Mutational trials of a nanobody against a Y4mF family transcriptional regulator

Target, a Y4mF family transcriptional regulator from Alteromonadales (possibly a single domain): MLLEAKDTKTIGRIAKIVRQQQELDQTTAGAFAGCGINFVSQFENGKPTVQLEKALNVLNALGIRVYLDIPDSVSSNKLTELTGQSNHE

Starting nanobody, numbered sequentially along the chain: EVQLVESGGGLVQAGESLRLSCAASGSISGALFVGWYRQPPGKQREGVAAINRRGQTVYAESVKGRFAISKANAKNTVYLQMNSLRPEDTAVYYCKVVQNGRAYWGQGTQVTVSS

A model of the two together, with the target as the first chain:
């Protein structure tokens, strides 16, 4: 399911919901993401100044994939080079 | 749907070891993580150990250094090696797999540690 996440409060609330439905505590989620329980708590509460890399690591540890919905008019060739392929998995 | 069957529980003396196995009915190579939980008598279910797709492991503080989780994807099996068992480890032990945004649970296996 894809959700529009316009701000840190929305992203943090989504992360908390997903973590709780997986029955995963914040300490374990942090350990899988390489960060402490305090960061996970602050991120889930929507703190606006969290480190982006850590936030992405938490989302990934929860199985949340992050997609950017890029305007269709933007050249796909240069974007595809960044990912190294067309997102095959 | 994944079905999980635990085995290896039983009655042991304090200080002894047990190895629990959790056999999955289908592939768990795509699971986000797999784990072991336990429910002590009269208490809520608590996390014991988990391992994610990348092989990273986490443990409850009370079992660190004594328990080891592992996963054999080719056998669709998760293991919990439990060493230096204590009476407080007495519980029903459950296997859990999180896959496709859902948690799947086994029926549990009893571990009883007598002093």
């Amino acid at each position: 399911m894809l959700l529009e996440a316009k701000d840190t409060k929305t992203i943090g609330r989504i992360a908390k919901i997903v973590r709780q439905q997986q029955e995963l505590d914040q300490t374990t989620a942090g350990a899988f993401a390489g960060c402490g329980i305090n960061f996970v708590s602050q991120f889930e509460n929507g703190k606006p100044t969290v480190q982006l890399e850590k936030a992405l690591n938490v989302l990934n540890a929860l199985g949340i994939r992050v997609y950017l919905d890029i305007p269709d008019s933007v050249s796909s060739n240069k974007l595809t080079e960044l990912t190294g392929q067309s997102n095959h998995e | 749907e994944v079905q999980l069957v635990e085995s290896g529980g039983g009655l042991v003396q304090a200080g002894e070891s047990l190895r629990l196995s959790c056999a999955a009915s289908g592939s768990i190579s795509g699971a986000l993580f797999v784990g072991w939980y336990r429910q002590p008598p009269g208490k809520q279910r608590e996390g014991v150990a988990a391992i994610n797709r990348r092989g990273q492991t986490v443990y409850a503080e009370s079992v660190k250094g004594r328990f080891a989780i592992s996963k054999a994807n080719a056998k669709n099996t998760v293991y919990l090696q439990m060493n230096s068992l204590r009476p407080e480890d007495t519980a029903v032990y459950y296997c859990k797999v999180v896959q496709n945004g859902r948690a799947y649970w086994g029926q549990g296996t009893q571990v009883t540690v007598s002093s």

All structures and binding outcomes were computed rather than measured.

Trial 1. F33V (CDR1) and V98Q (CDR3) were introduced into the starting design, the initial baseline. Binder F33 lay against target L24 and F32, and V98 against target Q22. The predicted effect was reduced target engagement. No reliable pose emerged; a smaller side chain at 33 and a polar one at 98 may each have cost nonpolar contact.

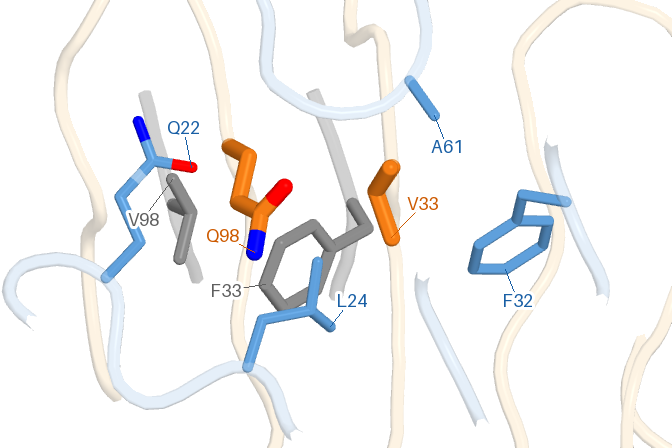
F33V and V98Q beside target Q22, L24, F32 and A61, with old side chains gray, new ones orange and target residues blue. Only one of the repeated predictions is pictured each time, with dashes for its possible hydrogen bonds; the discussion ignores those that don't recur across predictions.

Trial 2. I51V (CDR2) and A103P (CDR3) replaced residues that only grazed target F32 and E23, respectively. With both adopted, the target was predicted to be held more tightly, and the variant became the baseline. V51 remained peripheral, whereas P103 rested against target Q22 and E23, suggesting that its ring supplied useful surface.

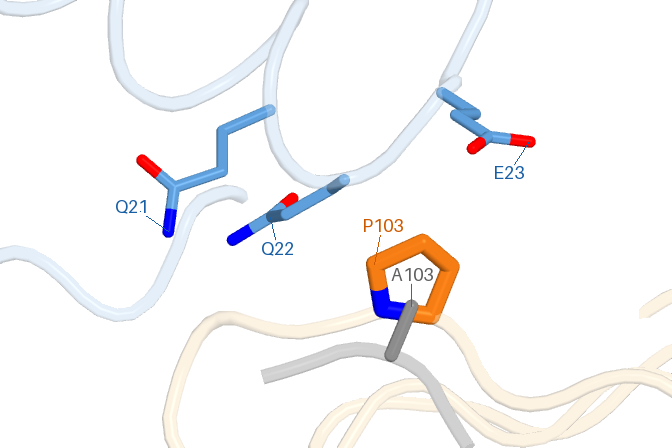
A103P beside target Q21, Q22 and E23.

Trial 3. A50R (CDR2) and K96G (CDR3) altered an alanine touching target F32 and a lysine hydrogen-bonded to the backbone of target Q22 and E23. In silico, affinity declined sharply from the baseline. The binder could not be placed reliably. Glycine cannot reproduce the lysine's side-chain bonds, and arginine may have crowded the target's aromatic ring.

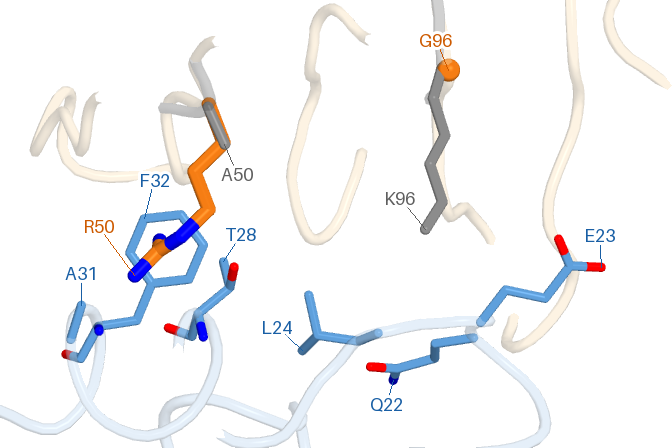
A50R and K96G overlaid on the earlier pose, near target Q22, E23, L24, T28, A31 and F32.

Trial 4. V51I and P103Y changed the valine at the edge of target F32 and the proline against target Q22 and E23. The modelled interaction was much weaker than the baseline's, with no dependable pose. Since the starting design had accommodated I51, the bulky tyrosine was the likelier cause.

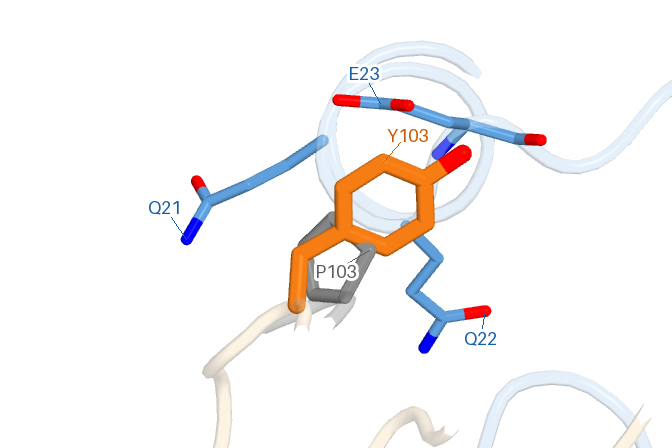
P103Y overlaid on the earlier pose, near target Q21, Q22 and E23.

Trial 5. L32S (CDR1) and G101D (CDR3) replaced a leucine packed against target L62 and G63 and a glycine that brushed target Q21 and Q22. Following these mutations, the target was expected to be bound far worse. The complex was unresolved; serine offers little hydrophobic surface, and aspartate may have restricted a loop conformation open to glycine.

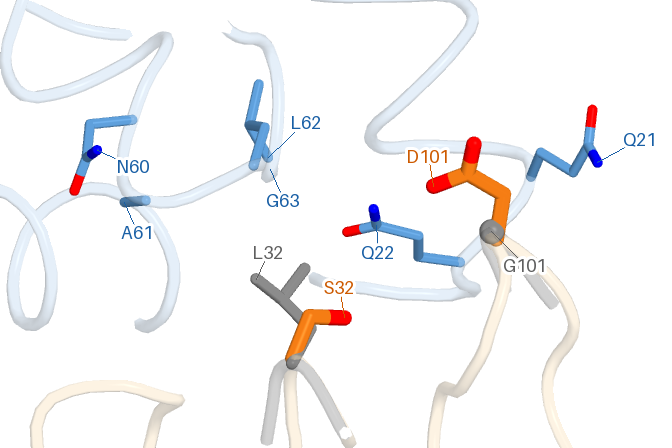
L32S and G101D overlaid on the earlier pose, near target Q21, Q22 and N60 through G63.

Trial 6. F33W and K96N altered the ring against target L24 and F32 and the lysine bonded to the target's Q22–E23 backbone. The net prediction was much poorer binding. No convincing pose was found, perhaps because tryptophan was too large or asparagine too short.

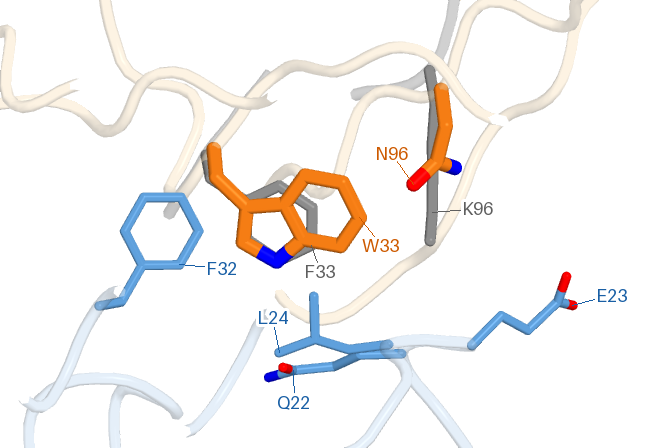
F33W and K96N beside target Q22, E23, L24 and F32.

Trial 7. F33H was combined with Q56F (CDR2). Binder F33 contacted target L24 and F32, while Q56 scarcely reached F32. Predicted engagement improved, and both mutations entered the baseline. H33 retained the ring's contacts and added a hydrogen bond to target Q22, and binder K96 gained packing against target E23. F56 only skimmed target A31 and F32, so histidine, both flat and polar, plausibly contributed more.

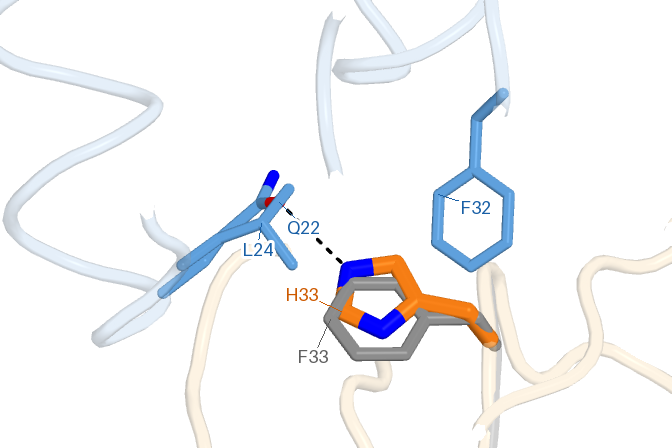
F33H beside target Q22, L24 and F32.

Trial 8. L32Q and K96R replaced the leucine on target L62 and G63 and the lysine engaging target Q22 and E23. With this pair, the computed hold on the target was far weaker. The pose shifted: binder Q32 met target E23, while R96 formed a salt bridge with target D25, touched T27 and hydrogen-bonded to T28. Binder P103 lost its packing, and G101 lost a backbone hydrogen bond to target Q21. The new polar contacts apparently could not replace the original arrangement.

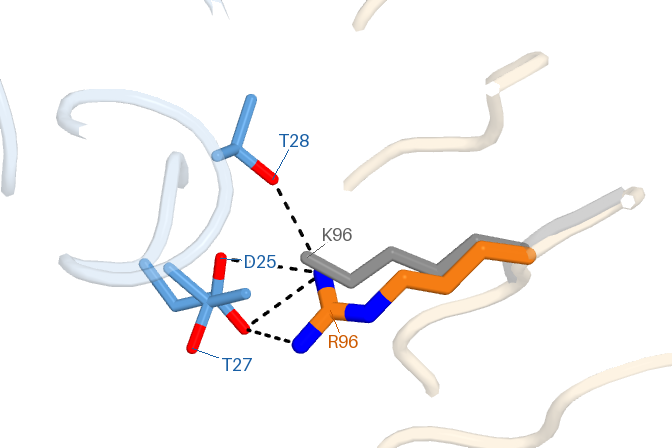
K96R near target D25, T27 and T28, with the old binder overlaid on the new pose.

Trial 9. L32F and N52K (CDR2) changed residues lying against target L62 and G63 and target F32, respectively. Affinity in silico fell steeply below the baseline. No pose was trustworthy, and either larger side chain may have been difficult to accommodate.

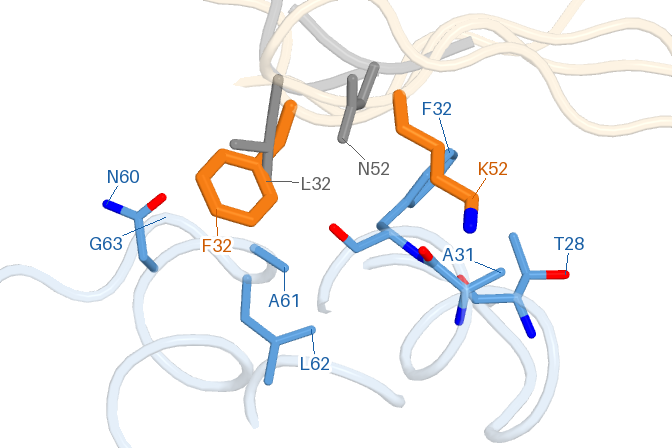
L32F and N52K overlaid on the earlier pose, near target T28, A31, F32 and N60 through G63.

Trial 10. K96H and G101T replaced the lysine bonded to the target's Q22–E23 backbone and the glycine bonded to target Q21. Together they made the predicted interaction much weaker. H96 reached only the Q22 backbone, T101 merely brushed Q21, and binder H33 lost its bond to Q22. The polar network at this helix end had thinned, which probably explained the decline.

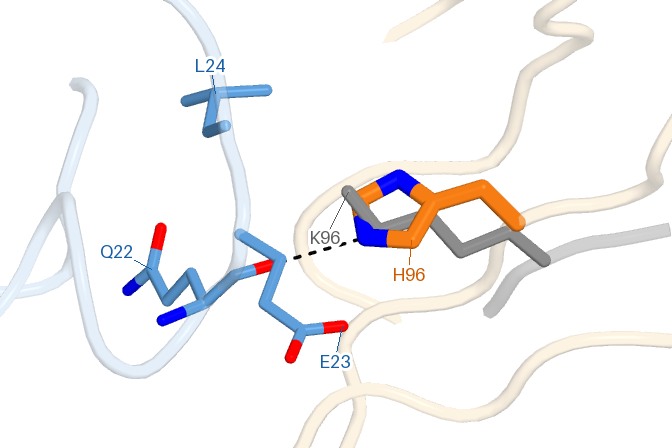
K96H beside target Q22, E23 and L24.

Trial 11. N52S and R53T altered adjacent CDR2 residues, the first touching target F32 and the second lacking stable contact. The target was predicted to be bound worse than by the baseline. S52 still met F32 and T53 remained unengaged, but binder V58 lost contact with F32 and G101 lost its bond to target Q21, suggesting an indirect effect on seating.

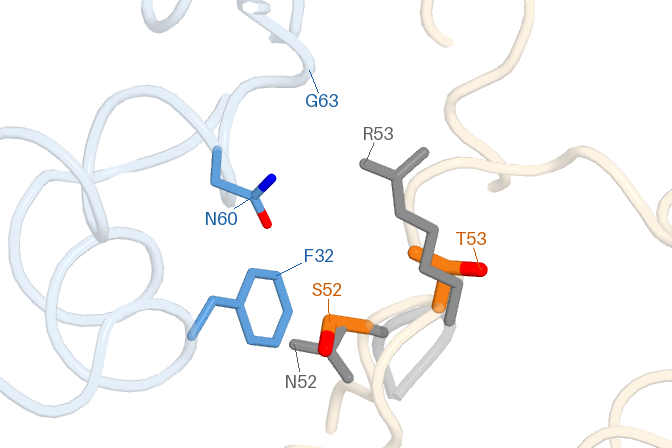
N52S and R53T near target F32, N60 and G63.

Trial 12. V51A and R53L changed a residue marginally touching target F32 and one with no persistent contact. On balance, computed binding was unaffected, and the baseline was retained. A51 stayed marginal and L53 unengaged, consistent with neither position carrying the interface.

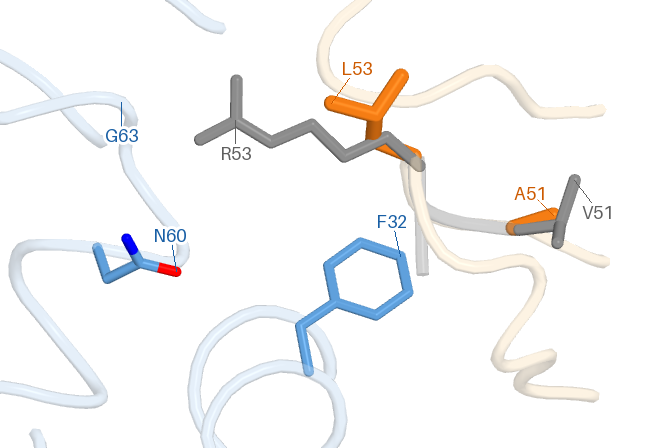
V51A and R53L near target F32, N60 and G63.

Trial 13. N52R and G101N replaced the asparagine on target F32 and the glycine bonded to target Q21. The modelled effect was greatly reduced engagement. R52 packed against target F32 and A61 and hydrogen-bonded to N60 and the F32 backbone, while N101 bonded to target Q22 instead of Q21. These added contacts did not explain the decline.

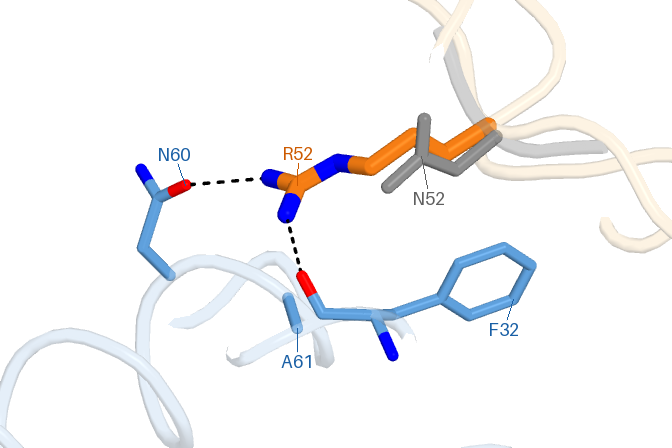
N52R beside target F32, N60 and A61.

Trial 14. H33F and P103A restored two starting residues. Binder H33 had bonded to target Q22 and touched L24 and F32, while P103 had covered Q22 and E23. With these reversions, the target was expected to be held far more weakly. F33 kept the packing without the hydrogen bond, A103 contacted only E23, and binder K96 no longer packed against E23. Diminished contact with Q22 was a likely cause.

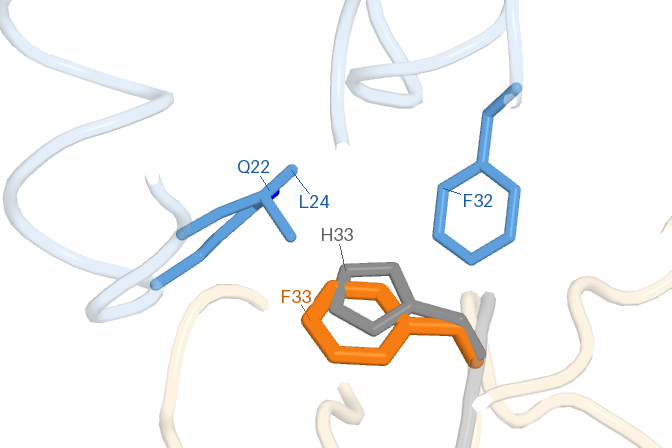
H33F beside target Q22, L24 and F32.

Trial 15. V51Y and R53G again changed the valine bordering target F32 and the unengaged arginine. Computed affinity declined relative to the baseline. The binder adopted a different pose, with Y51 making no stable contact and G53 grazing target Q22, L62 and G63. Added bulk or flexibility may have reshaped CDR2.

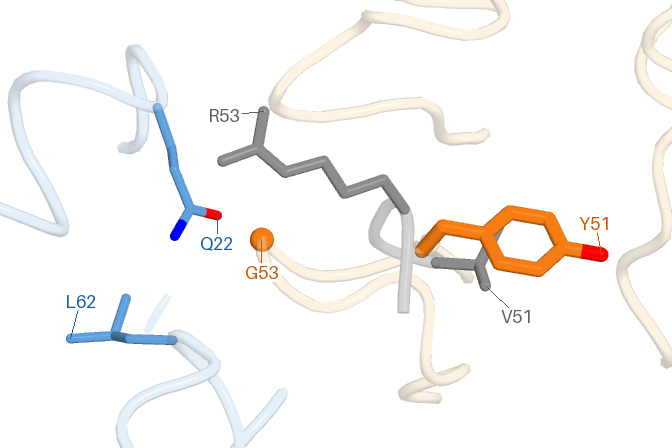
R53G and V51Y near target Q22 and L62, with the old binder overlaid on the new pose.

Trial 16. F56V and P103L replaced the ring skimming target A31 and F32 and the proline on target Q22 and E23. The predicted interaction was stronger, and the variant became the baseline. V56 packed against F32, L103 kept both of the proline's contacts, and binder V58 gained target T28. Better aliphatic fit apparently outweighed the loss of K96 packing on E23 and of hydrogen bonds from binder G101 to target Q21 and framework W105 to target E23.

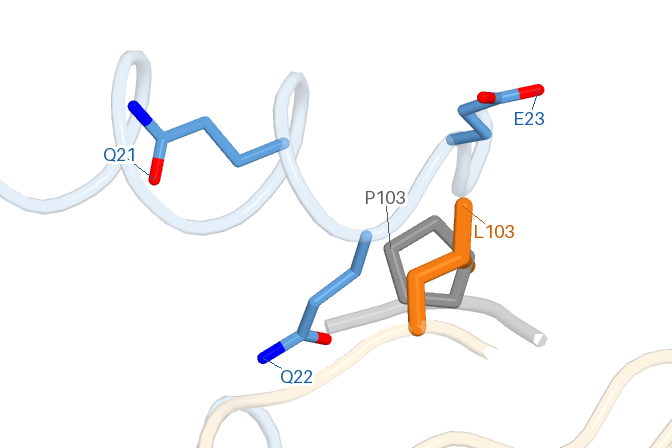
P103L beside target Q21, Q22 and E23.

Trial 17. L32I and L103S changed the leucines against target L62 and G63 and target Q22 and E23, respectively. Afterward, the target was predicted to be bound far worse. I32 kept the same partners, S103 exchanged packing for hydrogen bonds to the target's Q21–Q22 backbone, and binder W105 regained its bond to E23. Those bonds probably failed to offset the lost packing, although isoleucine's branching may also have mattered.

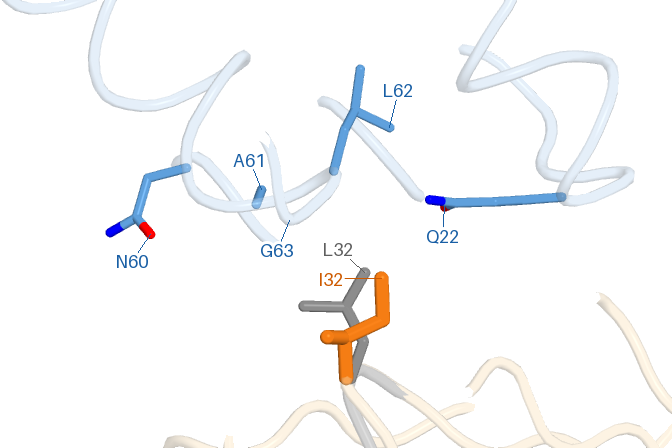
L32I near target Q22 and N60 through G63.

The best design came from trial 16 and carried F33H, I51V, Q56V and A103L. Its modelled interface was confident, and its predicted binding far exceeded that of the start.

Final sequence: EVQLVESGGGLVQAGESLRLSCAASGSISGALHVGWYRQPPGKQREGVAAVNRRGVTVYAESVKGRFAISKANAKNTVYLQMNSLRPEDTAVYYCKVVQNGRLYWGQGTQVTVSS

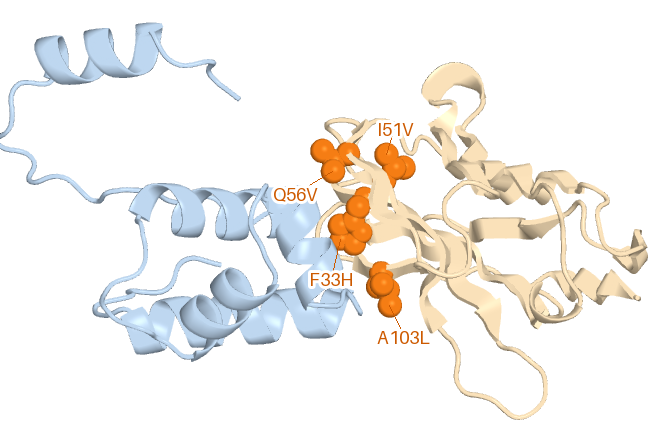
The final complex, with the target pale blue, the binder pale orange and side chains differing from the start as orange spheres.

Because mutations were paired, individual preferences remained inferences. Around the target's helical F32, the predictions favored compact binder side chains: N52, V56 and V58, the last also reaching target T28. At binder position 33 they favored histidine, which packed against target L24 and F32 while bonding to Q22. Where target Q22 and E23 passed from helix to loop, they favored K96 for backbone hydrogen bonds, with V98, W105 and a medium-sized nonpolar residue at 103 (leucine or proline) providing packing. Binder L32 was preferred against target L62 and G63.

Every variant replacing binder L32, K96 or G101 had much poorer predicted binding. The predictions also disfavored long cationic residues at binder positions 50 and 52, valine or tryptophan at 33, tyrosine or serine at 103, and exchanging nonpolar packing for additional polar contacts.